# Shaping a nanobody against a winged helix-turn-helix regulator

The surface this nanobody covers runs across the target's strands and neighboring loops and onto a helix, mixing nonpolar patches with charged side chains and exposed backbone. The target is a winged helix-turn-helix transcriptional regulator from Reyranella sp.

Target sequence: MKETKMALELNDDDKVSLDGLIRTVMTVRETDPEMPAQTLYALLEIVKNPGITMIELQNKLNMSSAGTSRVVSRLSQIEKPNVPGLDFVLRSENLMDRRNKIVQPTPKGLAFVRKLLRKL

Starting nanobody sequence: QVQLQESGGGLEQPGGSLRLSCATSGVTGSIHTIGWYRQAPGKQRELVATFIGDVIILYADFVEGRFTISRDNAKNTVYLQMNGLRPEDTAVYYCHAVIRRPGSDEGPNYWGQGTQVTVSS

Predicted structure:
Amino acid sequence: MKETKMALELNDDDKVSLDGLIRTVMTVRETDPEMPAQTLYALLEIVKNPGITMIELQNKLNMSSAGTSRVVSRLSQIEKPNVPGLDFVLRSENLMDRRNKIVQPTPKGLAFVRKLLRKL
Amino acid sequence: QVQLQESGGGLEQPGGSLRLSCATSGVTGSIHTIGWYRQAPGKQRELVATFIGDVIILYADFVEGRFTISRDNAKNTVYLQMNGLRPEDTAVYYCHAVIRRPGSDEGPNYWGQGTQVTVSS
Repeated sequence: MKETKMALELNDDDKVSLDGLIRTVMTVRETDPEMPAQTLYALLEIVKNPGITMIELQNKLNMSSAGTSRVVSRLSQIEKPNVPGLDFVLRSENLMDRRNKIVQPTPKGLAFVRKLLRKL
Repeated sequence: QVQLQESGGGLEQPGGSLRLSCATSGVTGSIHTIGWYRQAPGKQRELVATFIGDVIILYADFVEGRFTISRDNAKNTVYLQMNGLRPEDTAVYYCHAVIRRPGSDEGPNYWGQGTQVTVSS
């Protein structure tokens, strides 16, 4: 009985690690209290893979193309007309080949992710 | 019209060096990123090194300190100094730029024609 009860409880090391996760989540919420998890996930993938295509990002997120586009717009300078975004990324297209849209982090987006990493 | 013109590719021995240049012209606005990608036969195009904004530099892990990106704003030119070349560095190297437009969630991007780097085995 003792081993079963102890397996359900966090040990002190787990609690320390959990504090890091809590600080990270608090930092995200300071920037955007309503940030969807998929939006944060997309930002982390873009920072990890600068220049990722929208198609590659869509596949990593397991989302529709429309959903992926909305997530990227929220991370961009302008989310929609008259609604500013976070300015963490910049989407771009080649004028000669519009299917080559890529996404790169901005300096602000890189700084934000570095801030998250320091809270872990 | 924004144009990117690469030069400096060629054939080298393992351990050798090359310096790639990318001259830019026709930029109206600010450059968000400018840097280098490469594509080996049968492989996907991959980032090598890029500036983000004025001072932030990213290198791919495979660079391992062997390459250095730099720029000369007076000449509108970005360089890739490639040292310690290995046969696996053989690829077409492309200059790439993204231009930032204020008030837009999108910036146009441009590719150069590419310059071949070949490192003999």

All structures and effects here come from computed predictions, not measurements. Each variant is built from and compared with the best design so far, called the template. Numbering is sequential along each chain, and CDR1, CDR2 and CDR3 are the nanobody's binding loops.

## 1. Threonine 33 to methionine

In CDR1, Thr33 rests against the target's Gln104 and hydrogen-bonds to it. Does a methionine variant bind less well than the template?

Yes, far less well, by prediction. No reliable binding arrangement emerges, so the swap is dropped. Methionine is longer and has no hydroxyl, which probably makes it a poor match for this close polar contact.

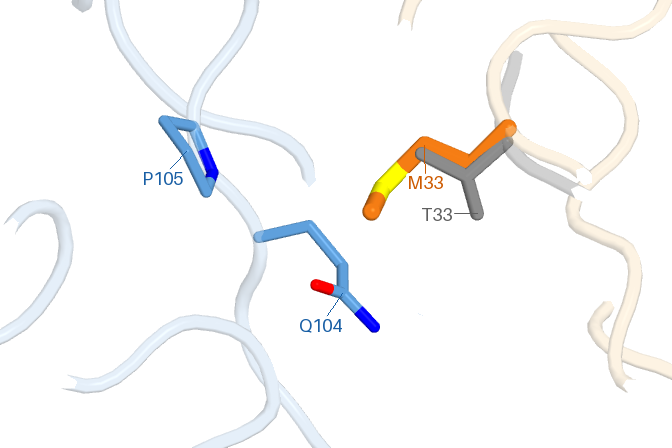
Threonine 33 to methionine, with the old side chain in gray, the new one in orange, and target Gln104 and Pro105 in blue. Throughout, dashed lines are the polar contacts of just the one model drawn; the text counts only contacts that most of the models share.

## 2. Arginine 100 to serine

Arg100 in CDR3 forms a salt bridge with the target's Asp87. Is serine here a gain, a loss or a wash?

A large predicted loss, and the template stands. The variant cannot be placed on the target with confidence. Serine presumably lacks both the reach and the charge to pair with Asp87.

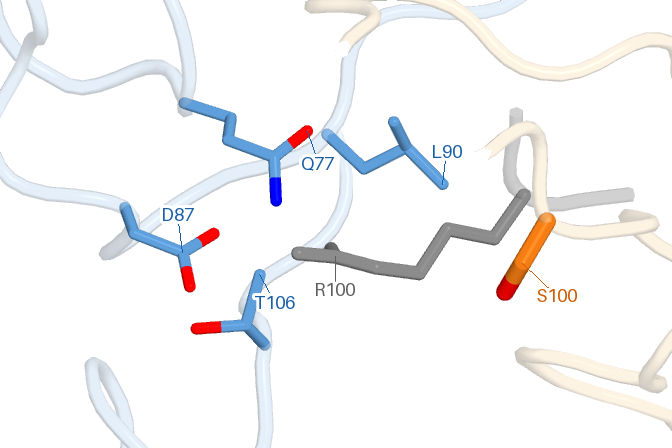
Arginine 100 to serine, shown with target Gln77, Asp87, Leu90 and Thr106.

## 3. Histidine 32 to arginine

His32 in CDR1 lies against target Leu90 and Thr106 and hydrogen-bonds to the backbone of Pro105. If you were ordering the arginine variant, should you expect better or worse binding?

Much worse, so histidine stays. Where this variant would sit is uncertain, but a long, charged side chain may be unable to fit where the compact ring does.

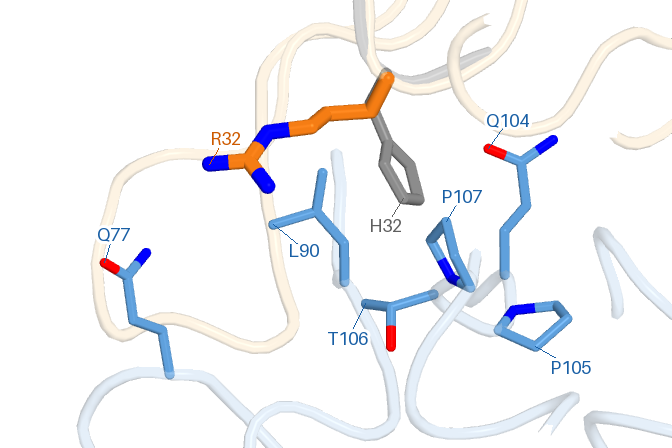
Histidine 32 to arginine, overlaid on the earlier design's pose, with target Leu90, Pro105 and Thr106.

## 4. Aspartate 105 to asparagine

Asp105 in CDR3 hydrogen-bonds to target Ser73 and makes a salt bridge with Arg91. Does asparagine reduce the binder's affinity?

No, it raises the predicted affinity, and this variant becomes the template. Asn105 settles against target Ser76 and Ile78, hydrogen-bonds to the backbone of Gln77 and Ile78, and pairs backbone to backbone with Arg91. The binder's Arg100 and Arg101 also reach target Gln77, while its Val98 leaves target Leu90. An amide can donate hydrogen bonds where a carboxylate cannot, which may outweigh the lost salt bridge.

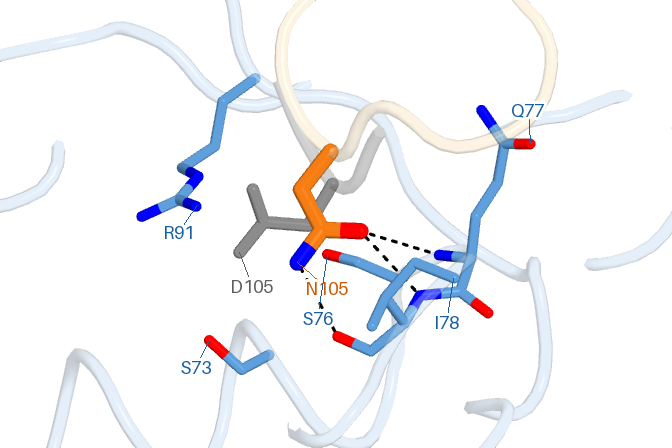
Aspartate 105 to asparagine, among target Ser73, Ser76, Gln77, Ile78 and Arg91.

## 5. Arginine 101 to glutamate

Arg101 in CDR3 uses its backbone to hydrogen-bond with target Gln77. Were the binder to carry glutamate here, how would it fare?

On par with the template, the prediction says, and the swap is not kept. Glu101 makes the same bond. Reversing the charge probably matters little because this contact does not involve the side chain.

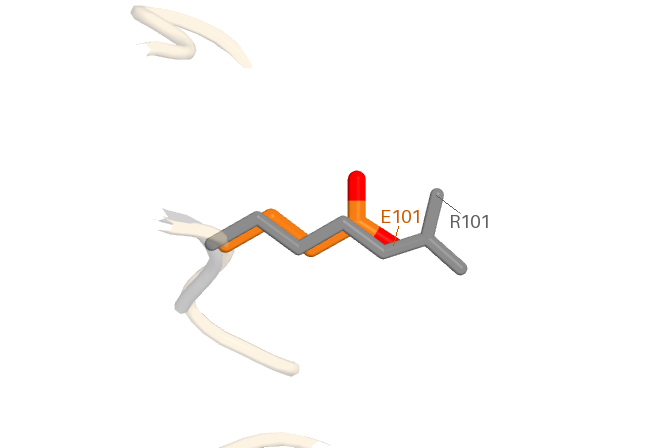
Arginine 101 to glutamate, with no target residue near enough to draw.

## 6. Glutamate 106 to lysine

Glu106 in CDR3 leans on target Arg91 and forms a salt bridge with Lys101. Does the lysine variant bind less well than the template?

Yes, predicted binding falls sharply, so glutamate remains. Lys106 lies against the target's Lys101, putting two positive charges together. Turning attraction into repulsion is the likely cause.

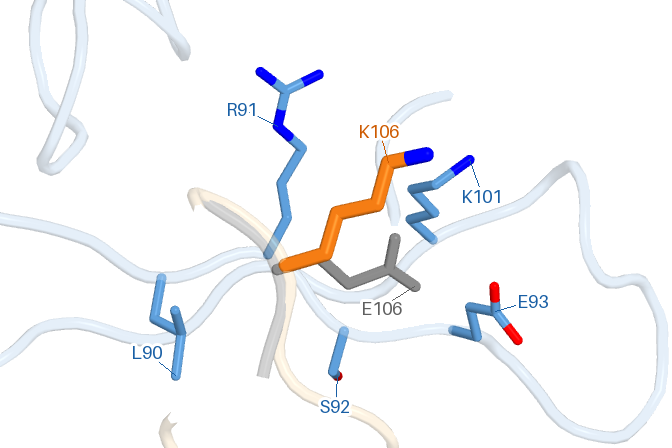
Glutamate 106 to lysine, beside target Arg91, Glu93 and Lys101.

## 7. Isoleucine 56 to lysine

Ile56 in CDR2 covers the target's Pro107 and Leu110. A quick check on lysine: gain, loss or wash?

A predicted loss, and the swap is set aside. Lys56 still touches Pro107 but sits near target Arg114, and both it and the binder's Ile52 lose Leu110. A nonpolar patch bordered by arginine seems a poor home for a positive charge.

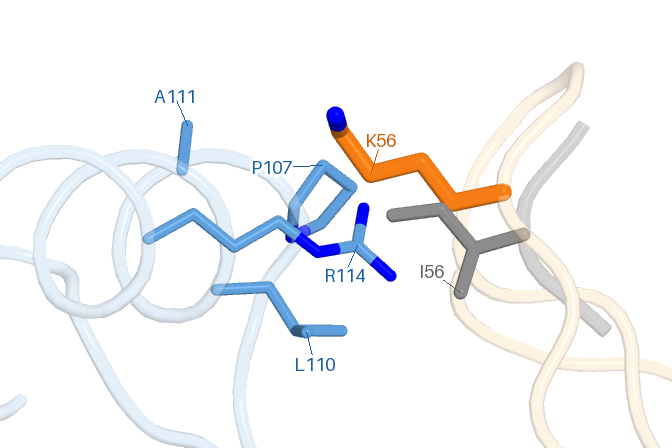
Isoleucine 56 to lysine, with target Pro107, Leu110, Ala111 and Arg114.

## 8. Arginine 100 to glutamate

The binder's Arg100 now touches target Gln77 as well as pairing with Asp87. Before ordering a glutamate variant, would you expect better or worse binding?

Worse, as computed binding drops, and the template holds. Glu100 finds no stable contact, and the backbones of binder Arg101 and Ser104 lose their bonds to Gln77. Repulsion from Asp87 may unsettle this stretch of CDR3.

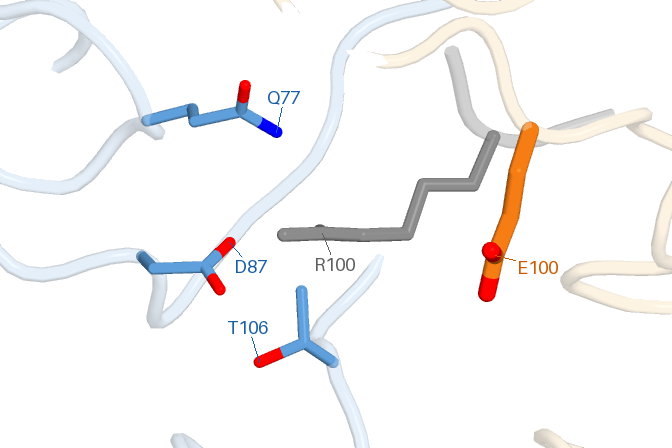
Arginine 100 to glutamate, shown with target Gln77, Asp87 and Thr106.

## 9. Asparagine 105 to glutamate

The binder's Asn105 nestles against target Ser76 and Ile78 and bonds to the backbone of Gln77, Ile78 and Arg91. Does glutamate reduce affinity?

Yes, modelled affinity falls, so asparagine stays. Glu105 only grazes the site, and binder Arg100 loses target Gln77, although binder Val98 and Asn109 gain contacts with target Leu90 and Ser92, respectively. Both acidic residues trail asparagine, suggesting that this site prefers a neutral hydrogen-bond donor.

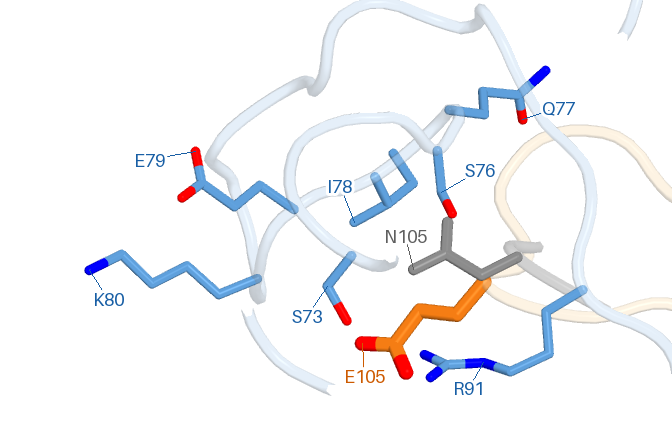
Asparagine 105 to glutamate, among target Ser76, Gln77, Ile78, Glu79 and Arg91.

## 10. Arginine 100 to tyrosine

The binder's Arg100 still contacts target Gln77 and Asp87. How would the binder fare with tyrosine in its place?

It is predicted to do worse than the template, which is retained. Tyr100 lies against Gln77 and hydrogen-bonds to it, but the salt bridge to Asp87 is gone. Bulk and a hydrogen bond apparently cannot replace what arginine offers.

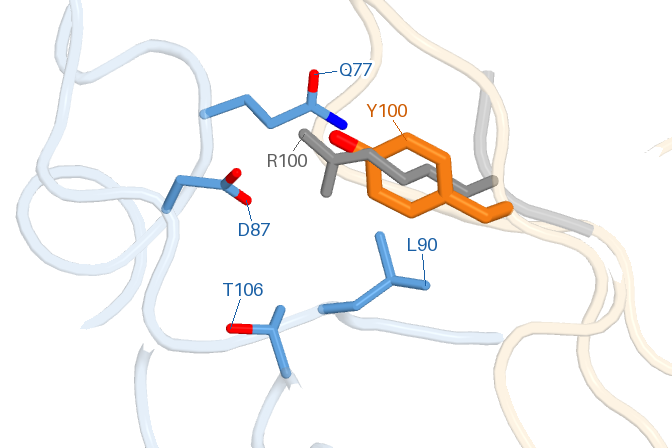
Arginine 100 to tyrosine, with target Gln77, Asp87, Leu90 and Thr106.

## 11. Arginine 100 to histidine

Histidine is next to replace the binder's Arg100 beside target Gln77 and Asp87. Does this variant bind less well than the template?

Yes, less well in the prediction, so arginine remains. His100 merely brushes Gln77, and binder Arg101 loses its backbone bond to that residue. Shorter and mostly uncharged, histidine is probably a poor partner for Asp87.

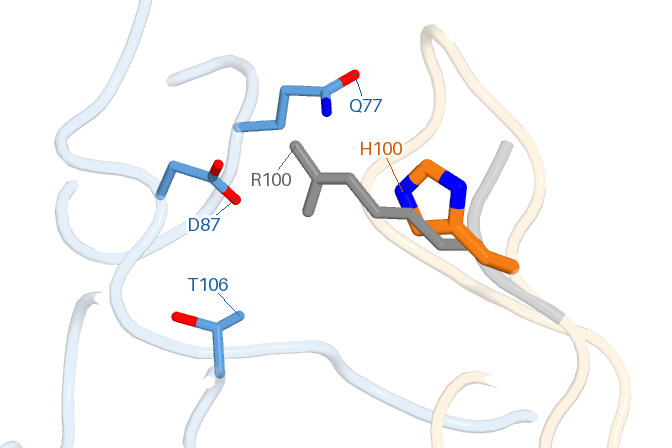
Arginine 100 to histidine, alongside target Gln77, Asp87 and Thr106.

## 12. Leucine 58 to phenylalanine

Leu58 in CDR2 sits on the target's Pro50. Is phenylalanine a gain, a loss or a wash?

A predicted gain, and this becomes the template. Phe58 also sits on Pro50, and aromatic rings often stack well on proline, a plausible explanation. Elsewhere, binder His32 gains target Gln104, binder Val98 loses target Ser92, and binder Arg101 trades its bond to target Gln77 for a salt bridge with Glu93.

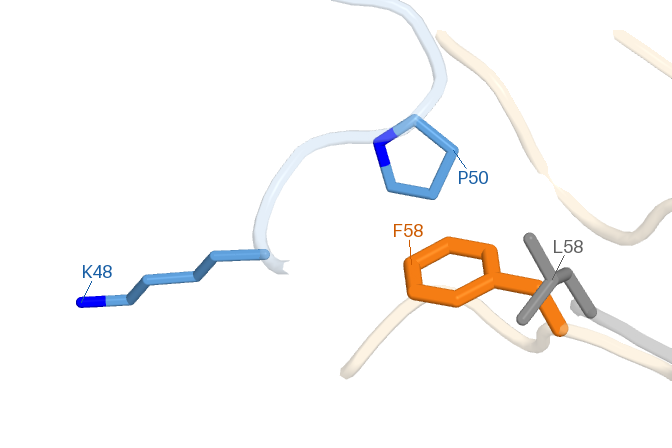
Leucine 58 to phenylalanine, beside target Lys48 and Pro50.

## 13. Serine 104 to tyrosine

Ser104 in CDR3 hydrogen-bonds through its backbone to target Gln77. Suppose you order the tyrosine variant: does it bind better or worse?

Better, by prediction, and the swap joins the template. Tyr104 keeps the backbone bond, while binder Arg100 and Arg101 each gain a hydrogen bond to Gln77. The ring has no clear target contact of its own, so any benefit may come through the loop's shape.

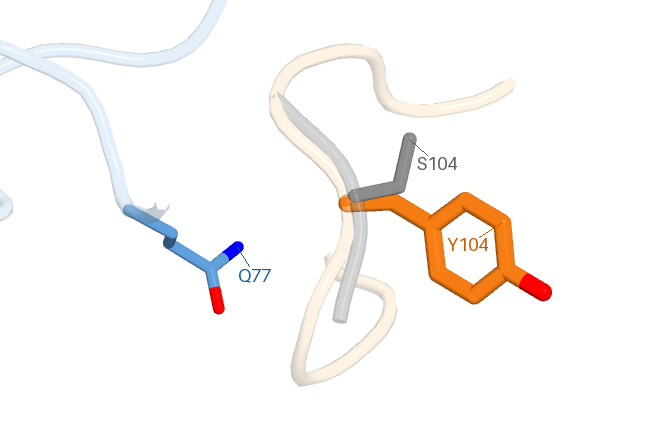
Serine 104 to tyrosine, next to target Gln77.

## 14. Proline 108 to phenylalanine

Pro108 in CDR3 makes only glancing contact with target Glu93. Does phenylalanine reduce affinity?

No, computed affinity rises, and the swap is carried forward. Phe108 rests against Glu93, and binder Asn109 gains contact with target Asn94 and Ile102. Binder Arg100 now meets target Leu90, while it and Arg101 let go of target Gln77. The larger ring, or a backbone freed from proline, may seat the loop more snugly.

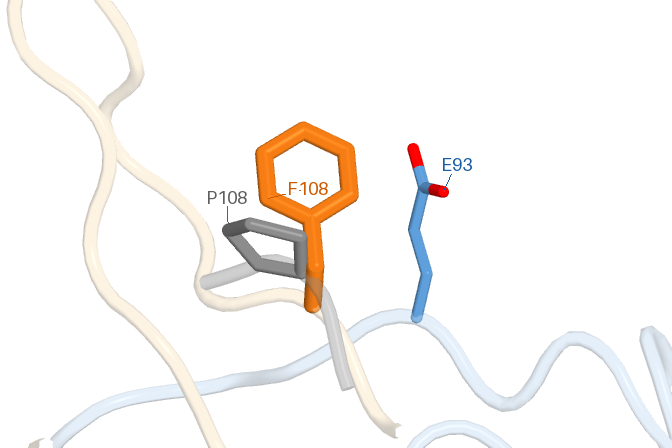
Proline 108 to phenylalanine, beside target Glu93.

## 15. Glycine 53 to proline

Gly53 in CDR2 scarcely reaches the target's Pro107. Were the binder to carry proline here, how would it compare with the template?

It is expected to fare worse, so glycine stays. Pro53 presses against Pro107, but binder Ile56 loses that contact. Binder Ile52 and Asn109 pick up target Pro50 and Ser92, respectively. These contacts do not explain the drop, and proline may simply restrict a turn that needs glycine's flexibility.

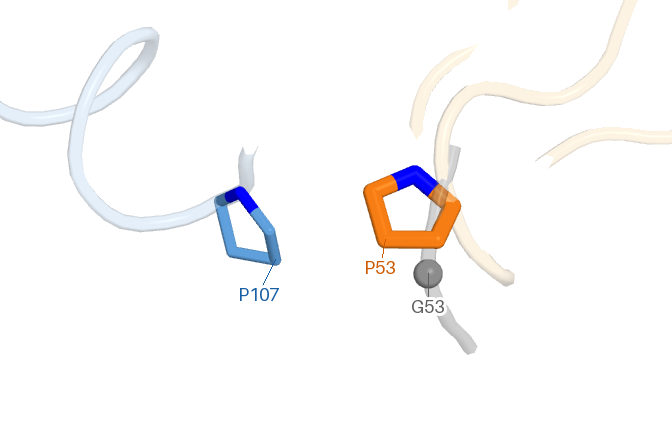
Glycine 53 to proline, next to target Pro107.

## 16. Asparagine 109 to threonine

Asn109 in CDR3 touches target Glu93, Asn94 and Ile102, and bonds to the backbone of Glu93 through both backbone and side chain. Does the threonine variant bind less well?

No, predicted binding is about the same, and the template is unchanged. Thr109 keeps the backbone pairing and touches target Ser92, Glu93 and Ile102. The side-chain bond disappears, as does binder Asn105's bond to target Ile78. Backbone pairing and packing may be enough at this position.

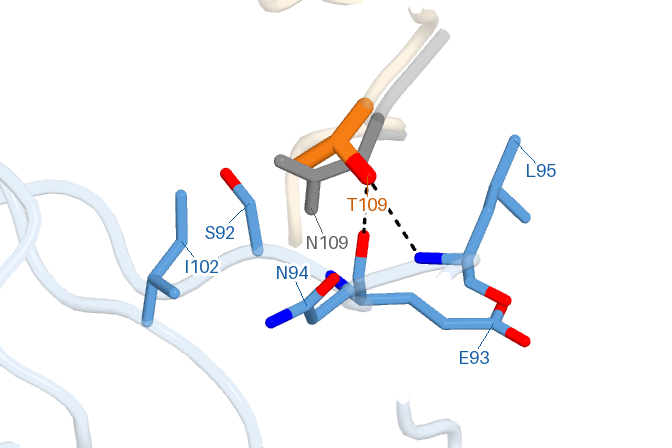
Asparagine 109 to threonine, among target Ser92, Glu93, Asn94 and Ile102.

## 17. Histidine 96 to isoleucine

His96, at the base of CDR3, just skims target Ile102 and Gln104. Would isoleucine be a gain, a loss or a wash?

A large predicted loss, and the swap is discarded. Ile96 makes no lasting target contact. Binder Val98 and Phe108 lose target Gln104 and Glu93, respectively, while framework Arg45 meets target Met96. These scattered shifts suggest that histidine supports the loop's position.

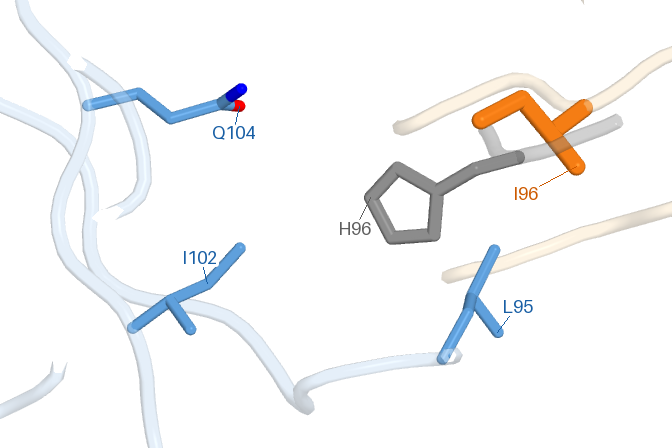
Histidine 96 to isoleucine, with target Leu95, Ile102 and Gln104.

## 18. Isoleucine 52 to leucine

Ile52 in CDR2 rests on target Pro105 and Leu110. If you ordered the leucine variant, would you expect better or worse binding?

Neither: the prediction is about level, and isoleucine stays. Leu52 covers target Pro107 and Leu110, which binder Ile56 gives up, and binder Ile57 reaches target Pro50. Nonpolar contacts seem able to redistribute here. Binder Arg100 also loses its salt bridge to target Asp87, so that bridge may be only part of arginine's value.

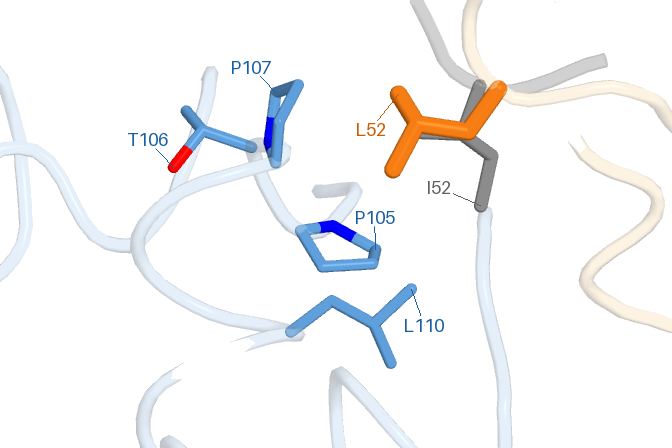
Isoleucine 52 to leucine, with target Pro105, Thr106, Pro107 and Leu110.

## The resulting design

The best design is variant 14, which combines aspartate 105 to asparagine, leucine 58 to phenylalanine, serine 104 to tyrosine and proline 108 to phenylalanine. It is predicted to bind far better than the starting nanobody, with a confidently modelled interface.

Final sequence: QVQLQESGGGLEQPGGSLRLSCATSGVTGSIHTIGWYRQAPGKQRELVATFIGDVIIFYADFVEGRFTISRDNAKNTVYLQMNGLRPEDTAVYYCHAVIRRPGYNEGFNYWGQGTQVTVSS

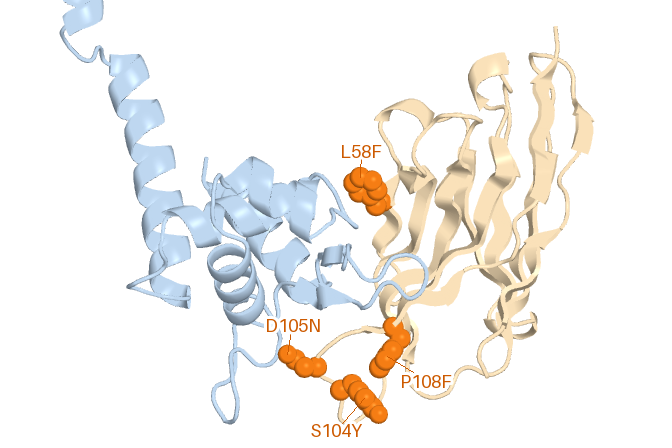
The whole final complex, with the target in pale blue, the binder in pale orange and the side chains that differ from the start as orange spheres.

## What this target wants from a binder

In CDR3, the predictions favor backbone pairing from Gly107 and Asn109 to the target's Arg91 to Glu93 stretch, flanked by complementary charges: Arg100 near target Asp87, and Glu106 against target Arg91 and Lys101. They prefer a neutral amide at binder position 105, facing exposed target backbone, and aromatic residues at 104 and 108.

In CDR1, they favor compact polar side chains, His32 and Thr33, around target Gln104. In CDR2, they favor nonpolar ones, with phenylalanine at 58 on target Pro50 and aliphatic residues at 52 and 56 over target Pro105, Pro107 and Leu110.

The binder appears to tolerate glutamate at 101, threonine at 109 and leucine at 52. The predictions argue against replacing its Arg100 or the lightly contacting His96, and against long side chains at 32 or 33, proline at 53, an acid at 105, or a positive charge at 56 or 106.